The target is a viral helix-turn-helix DNA binding domain protein: MSDHQRTLRTVAEANGWTRRVESPWSWWSESYVRETGGQSERIHLRWRQGRLTDVAAYNHIGVIVVPKRAKVREVRELLESARE

The starting nanobody, numbered sequentially along its chain: QLQLVESGGGLVQPGGSLRLSCEASGFTVSTNASGWYRQAPGKQRELVAYITRSGLALYADSVKGRFTISRDNAKNTVYLQMNSLRPEDTAIYYCAKSHRFSLPGPRDYWGKGTPVTVSS

The predicted pose of the binder on its target:
């Protein structure tokens, strides 16, 4: 587990996210889920060789498209977004 | 006091383009997240595009590849470039200062909206 992955886990825990490890057959490595006002928010992360390669975010409206080049810093910012 | 003023809406043919502007005062767009939302008659207000404090742009799936959110920090303005417009994009478009990437809550600030009609 990379330092970046550990950092994001720490940030997620501090901001009310629950971590889920994905199965080995999933495209995603892990996801973070947070419930707000009866609605869920989800962020999926794919790690390869210690690097963040893919991000997807979801809310009650559906899939939110995240740029392929999203960086650890930008994911941190999503995890730090306020709950309602 | 906080204020958001949208402009750039209008009537456009299908396949056309519009650029919406949202001029902010009372806060700085470079250090705050903001977004574009829309509401068609009889529908709930929905997220269209969202830009985080660091400049990460997020889009609803329905507008991916057609709409682009951006900002000009010197003018304290957020933009929505809308290309390949469809009749389904007809709505009132609102700019909002928001603290989250989902639907904003009652403490978020909204503009008055700018109408967009896509029709033959």
């Amino acid at each position: 587990m990379s330092d970046h992955q550990r950092t994001l886990r720490t940030v997620a825990e501090a901001n009310g996210w629950t971590r889920r490890v994905e199965s080995p057959w999933s495209w995603w490595s892990e996801s973070y889920v947070r419930e707000t006002g009866g609605q869920s928010e989800r962020i999926h992360l794919r790690w390869r060789q210690g690097r963040l390669t893919d991000v997807a975010a979801y809310n009650h409206i559906g899939v939110i498209v995240v740029p392929k080049r999203a960086k650890v810093r930008e994911v941190r910012e999503l995890l730090e977004s306020a709950r309602e | 006091q906080l204020q958001l003023v949208e402009s750039g809406g209008g009537l456009v043919q299908p396949g056309g383009s519009l650029r919406l502007s949202c001029e902010a005062s009372g806060f700085t767009v470079s250090t705050n997240a903001s977004g574009w939302y829309r509401q068609a008659p009889g529908k709930q207000r929905e997220l269209v595009a969202y830009i985080t404090r660091s400049g990460l742009a997020l889009y609803a799936d329905s507008v991916k590849g057609r709409f682009t959110i951006s900002r000009d920090n010197a003018k304290n303005t957020v933009y929505l470039q809308m290309n390949s417009l469809r009749p389904e994009d007809t709505a009132i478009y609102y700019c909002a200062k928001s603290h989250r990437f989902s639907l904003p809550g009652p403490r978020d600030y909204w503009g008055k909206g700018t109408p967009v009609t896509v029709s033959s």

All structures and binding outcomes here are computer predictions, not measurements.

## Trial 1: L58G

The first substitution removed the side chain of L58 in the binder's CDR2. Its contacts were unknown, because the starting design could not be placed reliably on the target. L58G was expected to reduce affinity. The variant had no clear pose either, though glycine may have cost hydrophobic surface or loosened the backbone.

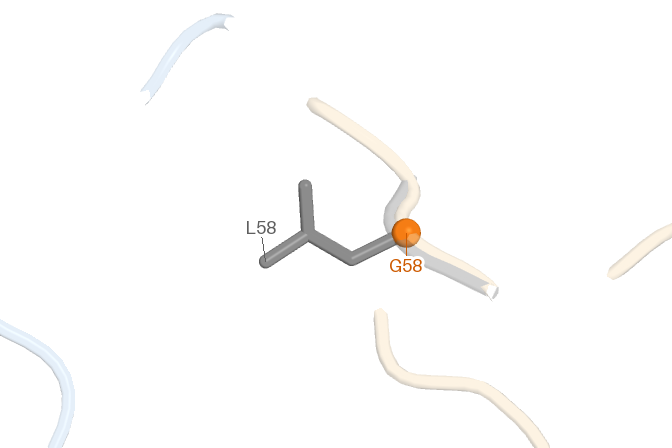
L58G, with the old binder laid onto the new pose, the old side chain in gray and the new residue in orange; target residues, blue in close-ups, are too distant to appear. These views use one predicted model apiece and draw its polar contacts as dashes; a bond that most other predictions lack is treated as absent in the text.

## Trial 2: L56V + F101K

Again from the start, L56V shortened a CDR2 side chain and F101K replaced a CDR3 ring with a positive charge. Neither old residue had known contacts. Predicted affinity fell, and the pose remained uncertain. Both substitutions reduced hydrophobic bulk, so either could have been responsible.

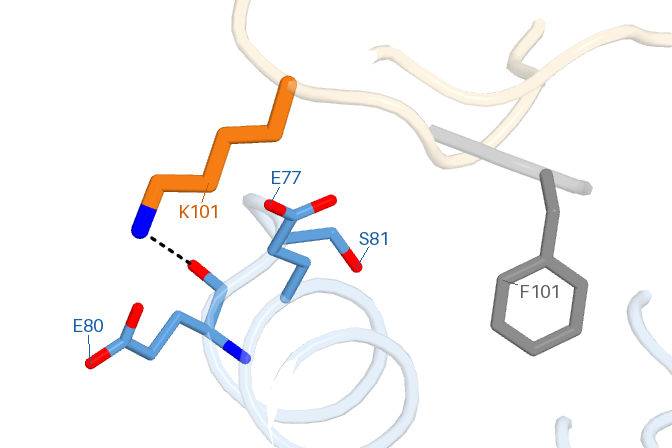
F101K near target E77, E80 and S81, with the old binder laid onto the new pose.

## Trial 3: G105S

G105, a CDR3 glycine with no assignable contacts, became serine. This was expected to enhance affinity, and the variant became the working design. A well-defined pose emerged, with S105 hydrogen bonding to the backbone of target E84. Serine may have helped through that bond, by restraining the loop, or both.

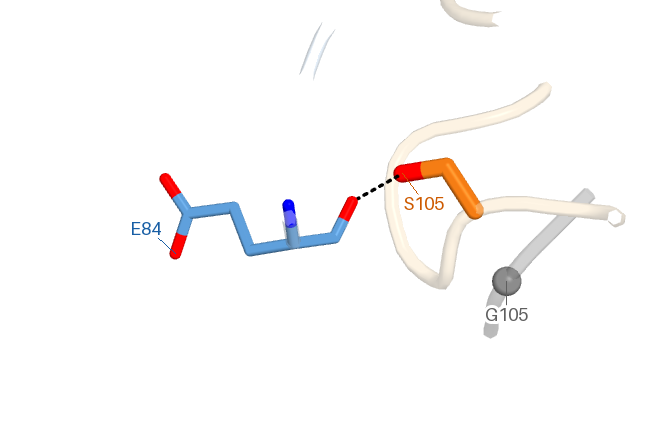
G105S beside target E84.

## Trial 4: S54D + S102N

Two binder serines changed together. S54 in CDR2 had made backbone and side-chain hydrogen bonds to target E77, while S102 in CDR3 had bonded to and rested against target E41. The pair was expected to reduce affinity sharply, and the pose became unreliable. Aspartate probably repelled target E77, and asparagine may have been too large for its site.

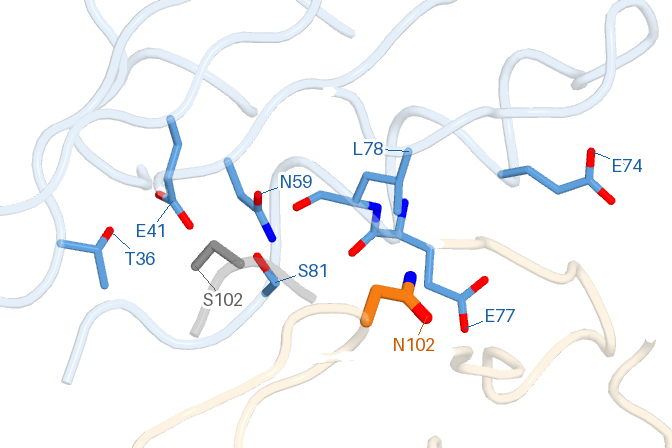
S102N overlaid on the earlier pose, with target residues including T36, E41 and N59.

## Trial 5: F101Y

F101Y added a hydroxyl to the CDR3 ring that sat against target I43 and L78. The result was a large drop in predicted affinity. No dependable pose remained, but the old neighbors suggest a reason: a hydroxyl pushed among hydrophobic side chains gives up water without gaining a bonding partner.

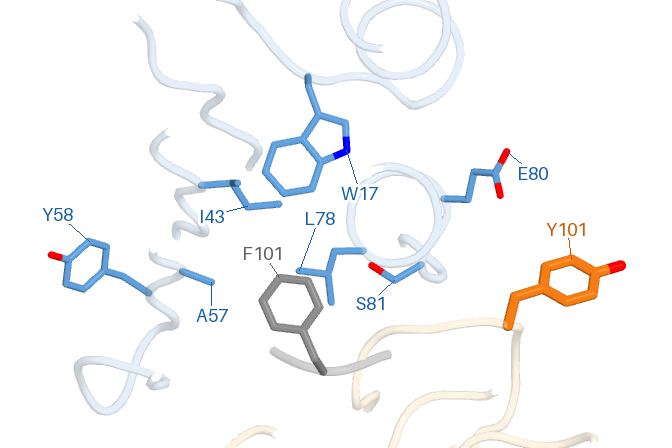
F101Y overlaid on the earlier pose, with target residues including W17, I43 and L78.

## Trial 6: T52Y + R53H + S102N

In CDR2, T52 had hydrogen bonded to target E77 and R53 had formed a salt bridge with it. In CDR3, S102 had engaged target E41. Replacing all three was expected to reduce affinity greatly, and left the binder's placement unclear. Bonds to both glutamates were probably disturbed, although no single substitution could be blamed.

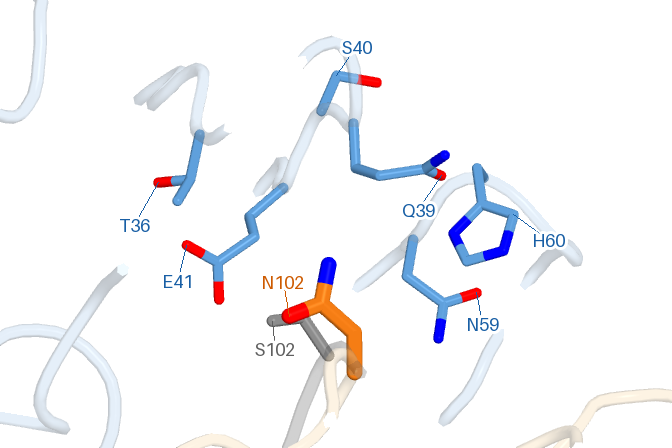
S102N among target residues including Q39, E41 and N59.

## Trial 7: H99D

H99 in CDR3, whose backbone bonded to that of target A82, became aspartate. Predicted affinity fell steeply, and the new contacts could not be resolved. A backbone bond needs no particular side chain, so aspartate may instead have shifted the loop or been repelled by nearby target E84.

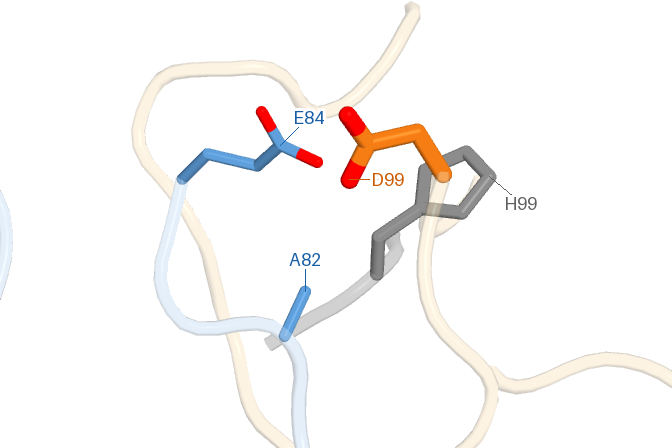
H99D overlaid on the earlier pose, near target A82 and E84.

## Trial 8: S105G + P106N + R107Y

This trial altered three CDR3 residues around target E84. S105 had bonded to its backbone, P106 had grazed it, and R107 had formed a salt bridge with it. The combination was expected to reduce affinity. The pose became uncertain again, as in every earlier design with G105, but losing proline's stiffness or arginine's charge could also have contributed.

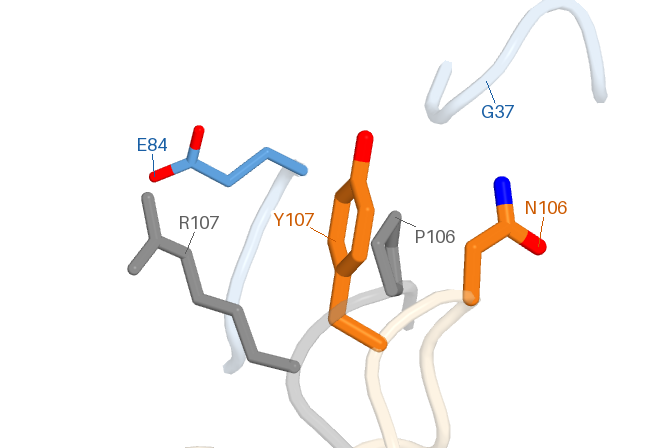
P106N + R107Y overlaid on the earlier pose, near target G37 and E84.

## Trial 9: R53T + Y59S + F101Y

Before these substitutions, binder R53 had paired with target E77, Y59 in CDR2 had shared a backbone hydrogen bond with target V65, and F101 had leaned on target I43 and L78. A large predicted loss of affinity followed, with no trustworthy pose. F101Y had been very costly alone, so the result said little about the other two.

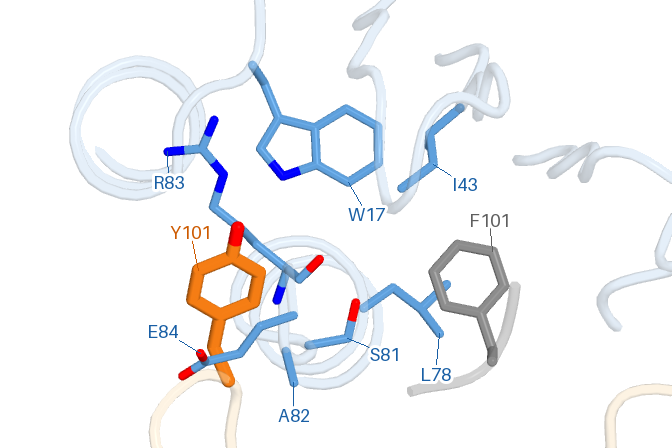
F101Y overlaid on the earlier pose, with target residues including I43, L78 and S81.

## Trial 10: L56W + S105R

Larger side chains replaced binder L56, which lay against target P67 and E74, and S105, which bonded to the backbone of target E84. Together they were expected to reduce affinity substantially. The variant could not be placed with confidence, and crowding at either site was a plausible cause.

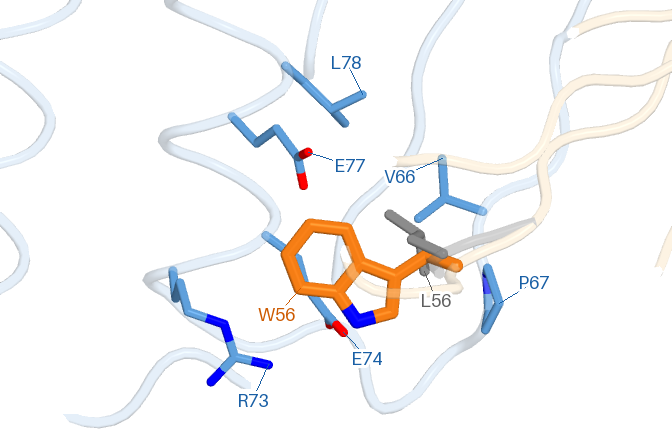
L56W overlaid on the earlier pose, with target residues including P67, E74 and L78.

## Trial 11: L58W + R100G + R107L

Binder L58 had covered target I64 and V66. R100 in CDR3 had touched target T36, A82 and E84 and bonded to the target backbone at R83 and E84, while binder R107 supplied a salt bridge to E84. Predicted affinity was far lower after these substitutions, and the pose was ill-defined. Removing two arginines near acidic residues probably hurt, and tryptophan may have overfilled the leucine's space.

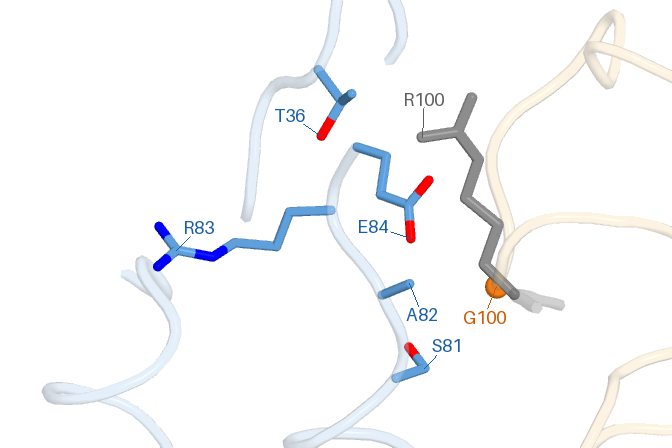
R100G with target T36, S81, A82, R83 and E84.

## Trial 12: R53K + A57I

The working design still carried only G105S. In its CDR2, R53 formed the salt bridge to target E77, and A57 lightly touched target V65 and P67. R53K + A57I was expected to enhance affinity greatly, and both were carried forward.

The local contacts did not explain the gain: K53 only brushed target E77, and I57 kept alanine's faint contacts. Elsewhere, binder framework residues L47 and D61 settled against target I64 and V65, respectively. Binder R100 moved near the like-charged target R34 and lost its contact with target T36 and its bond to the E84 backbone. The nanobody may have seated itself a little differently.

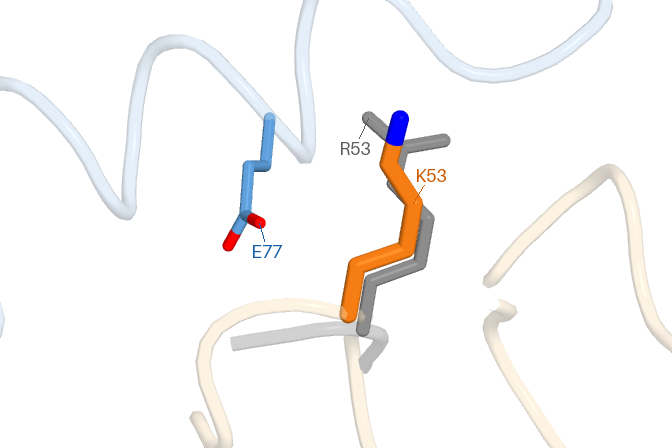
R53K beside target E77.

## Trial 13: K53R

K53R restored arginine where the binder's lysine had skimmed target E77, leaving I57 in place. This alone was expected to reduce affinity sharply. Arginine made equally slight contact, so the contacts offered no explanation. In this background, lysine was evidently preferred for something other than its charge.

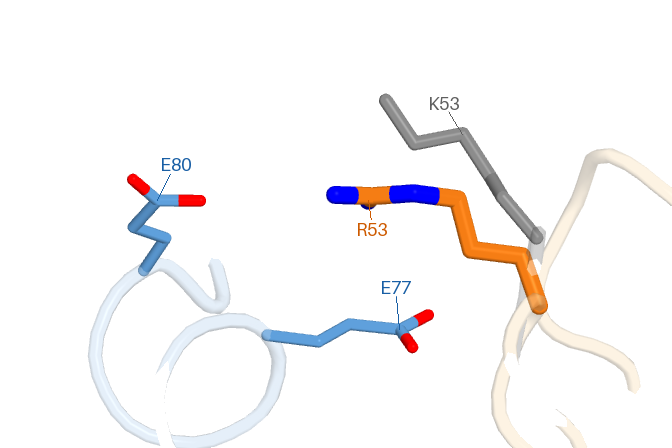
K53R near target E77 and E80.

## Trial 14: S34M + K53R + L103M

The same reversal came with two methionines. S34 in CDR1 had no consistent target contact, K53 had grazed target E77, and L103 in CDR3 had rested on target Q39, N59 and H60. The trio was expected to enhance affinity and became the working design.

Binder M34 still lacked a regular target partner, and R53 hardly reached target E77. M103 kept target Q39 and H60, while binder F101 gained contact with target S81. Since K53R alone had been unfavorable, one or both methionines apparently more than compensated, perhaps by adjusting how CDR3 sat.

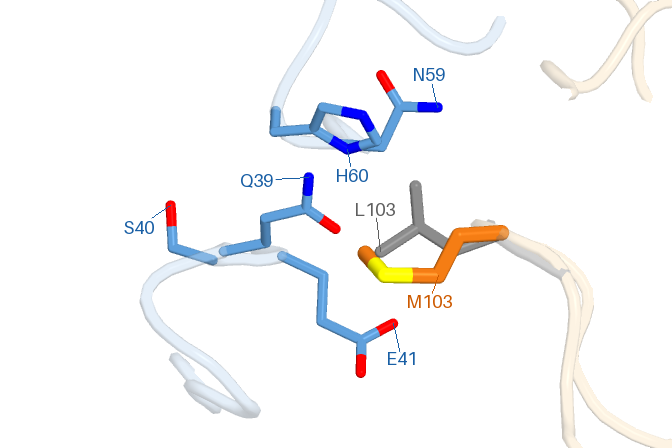
L103M with target Q39, S40, E41, N59 and H60.

## Trial 15: H99Q + P106N

In CDR3, H99 had a backbone bond to target A82, and P106 now lay against target E84. Changing both lowered predicted affinity by a wide margin. Q99 kept the backbone bond, but N106 made only glancing contact with target E84. Binder M103 and R107 lost their packing against target H60 and A82, respectively, although T52 and R53 gained contacts with target E77. A looser CDR3 without proline would fit, but H99Q could have shared the blame.

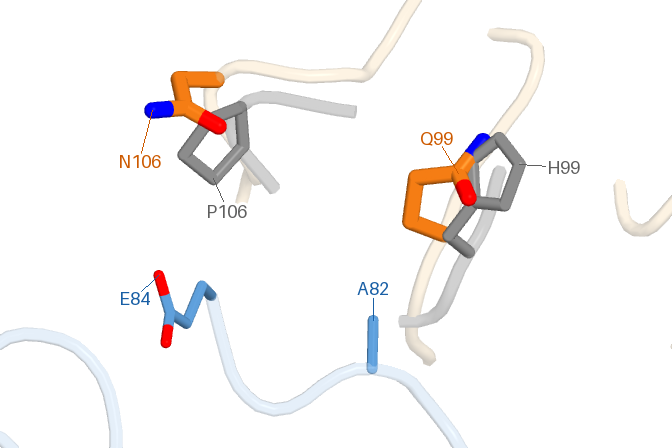
H99Q + P106N near target A82 and E84.

## Trial 16: S54R + S102H + P106R

Three compact binder residues grew larger. S54 had bonded to target E77, S102 to target E41 and, through a backbone bond, N59, and P106 had pressed against target E84. The set was expected to reduce affinity severely, and no clear pose survived. Positive charge near glutamates can be attractive, but here it probably could not make up for a poorer fit.

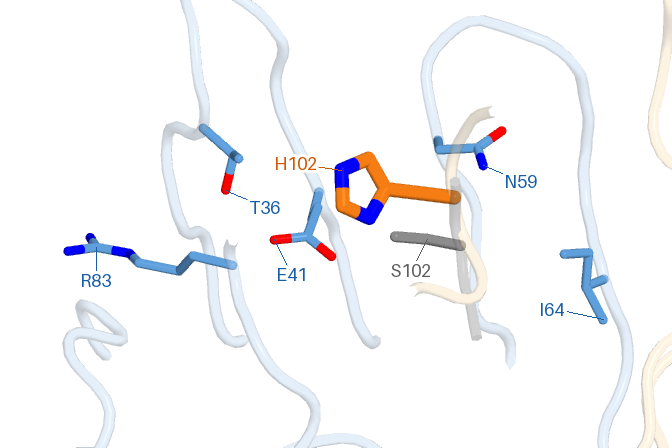
S102H among target residues including E41, N59 and I64.

## Trial 17: R53V + Y59I + S102V

Branched hydrophobic residues replaced binder R53, marginally in touch with target E77; Y59, backbone-bonded to target V65; and S102, bonded to target E41 and N59. Predicted affinity dropped heavily, leaving the placement uncertain. Valine could not reproduce serine's side-chain hydrogen bond, which was one possible cause among the three changes.

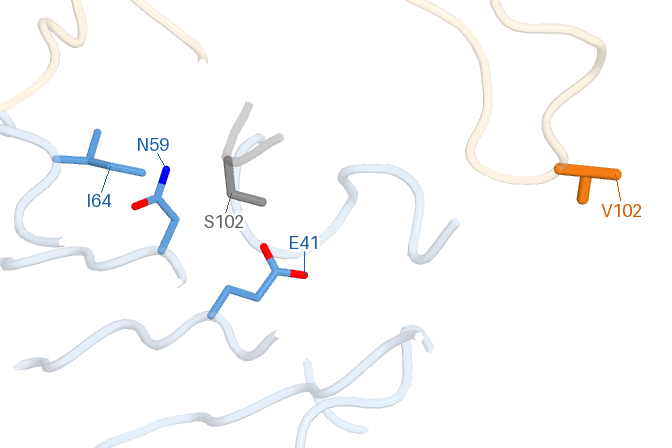
S102V overlaid on the earlier pose, near target E41, N59 and I64.

## Trial 18: S54K

Lysine replaced the CDR2 serine that hydrogen bonded to target E77. A large reduction in affinity was expected, and the new contacts could not be assigned. Variants with aspartate or arginine here had also fared poorly, albeit alongside other substitutions. The position therefore seemed to need serine's small size and hydroxyl more than either charge.

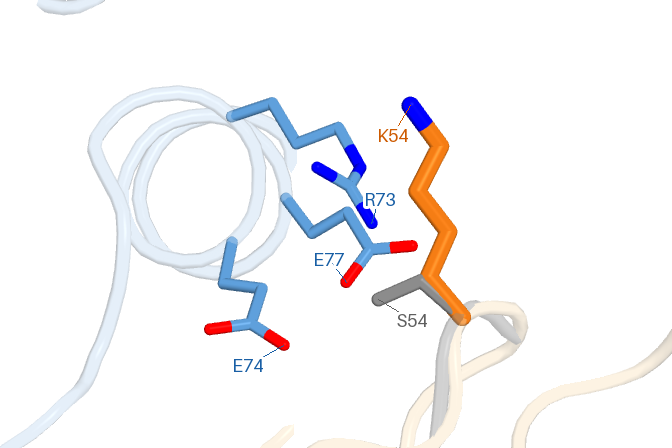
S54K overlaid on the earlier pose, near target R73, E74 and E77.

## Trial 19: R53N + F101Y + M103L

Binder R53 had just reached target E77, F101 had nestled among target I43, I64, L78 and S81, and M103 had touched target Q39 and H60. These substitutions were expected to reduce affinity greatly, so the working design stood. The variant had no reliable pose, like every other carrying F101Y, making the added hydroxyl a likely contributor.

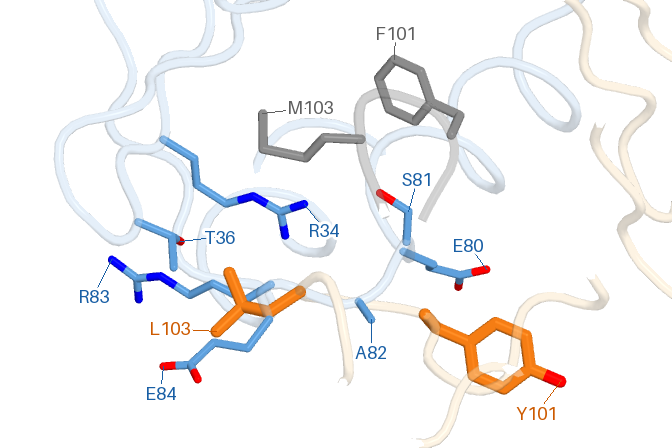
F101Y + M103L overlaid on the earlier pose, with target residues including T36, S81 and A82.

## The design and its interface

The best design carried S34M + A57I + L103M + G105S, and its predicted affinity was far above that of the start.

Its sequence: QLQLVESGGGLVQPGGSLRLSCEASGFTVSTNAMGWYRQAPGKQRELVAYITRSGLILYADSVKGRFTISRDNAKNTVYLQMNSLRPEDTAIYYCAKSHRFSMPSPRDYWGKGTPVTVSS

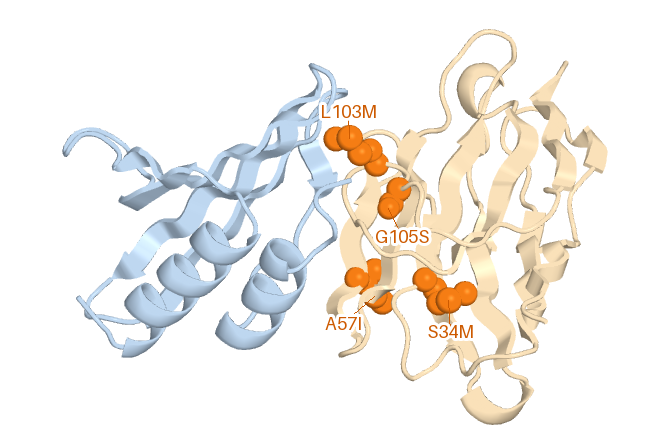
The final complex, with the target in pale blue, the binder in pale orange and side chains that differ from the start as orange spheres.

The predictions favored a hydrophobic center on the binder. F101 lay against target I43, I64, L78 and S81, L56 against target P67, A70, E74 and L78, and L58 against target I64 and V66, with framework L47 also reaching I64. Beside these, binder Y59 and D61 made backbone hydrogen bonds to the target strand at V65 and V63.

Around that center, the preferred design met the target's glutamates with small hydroxyl residues: T52 and S54 at target E77, S102 at target E41, and S105 at the backbone of target E84. Binder R100 added a salt bridge to target E41. The rest of CDR3 placed H99 and R107 at target A82, M103 at target Q39 and H60, and P106 at target E84. At binder position 53, the merit of lysine or arginine was best judged together with the other substitutions.

The clearest things to avoid, each predicted to be costly alone, were tyrosine at binder position 101, lysine at 54, aspartate at 99, and glycine at 58 or 105. Combined substitutions also argued, less directly, against enlarging S102, putting tryptophan at 56 or 58, or replacing P106. Overall, the predictions favored phenylalanine and leucine on the target's hydrophobic patch, with short hydrogen-bonding side chains along its acidic rim.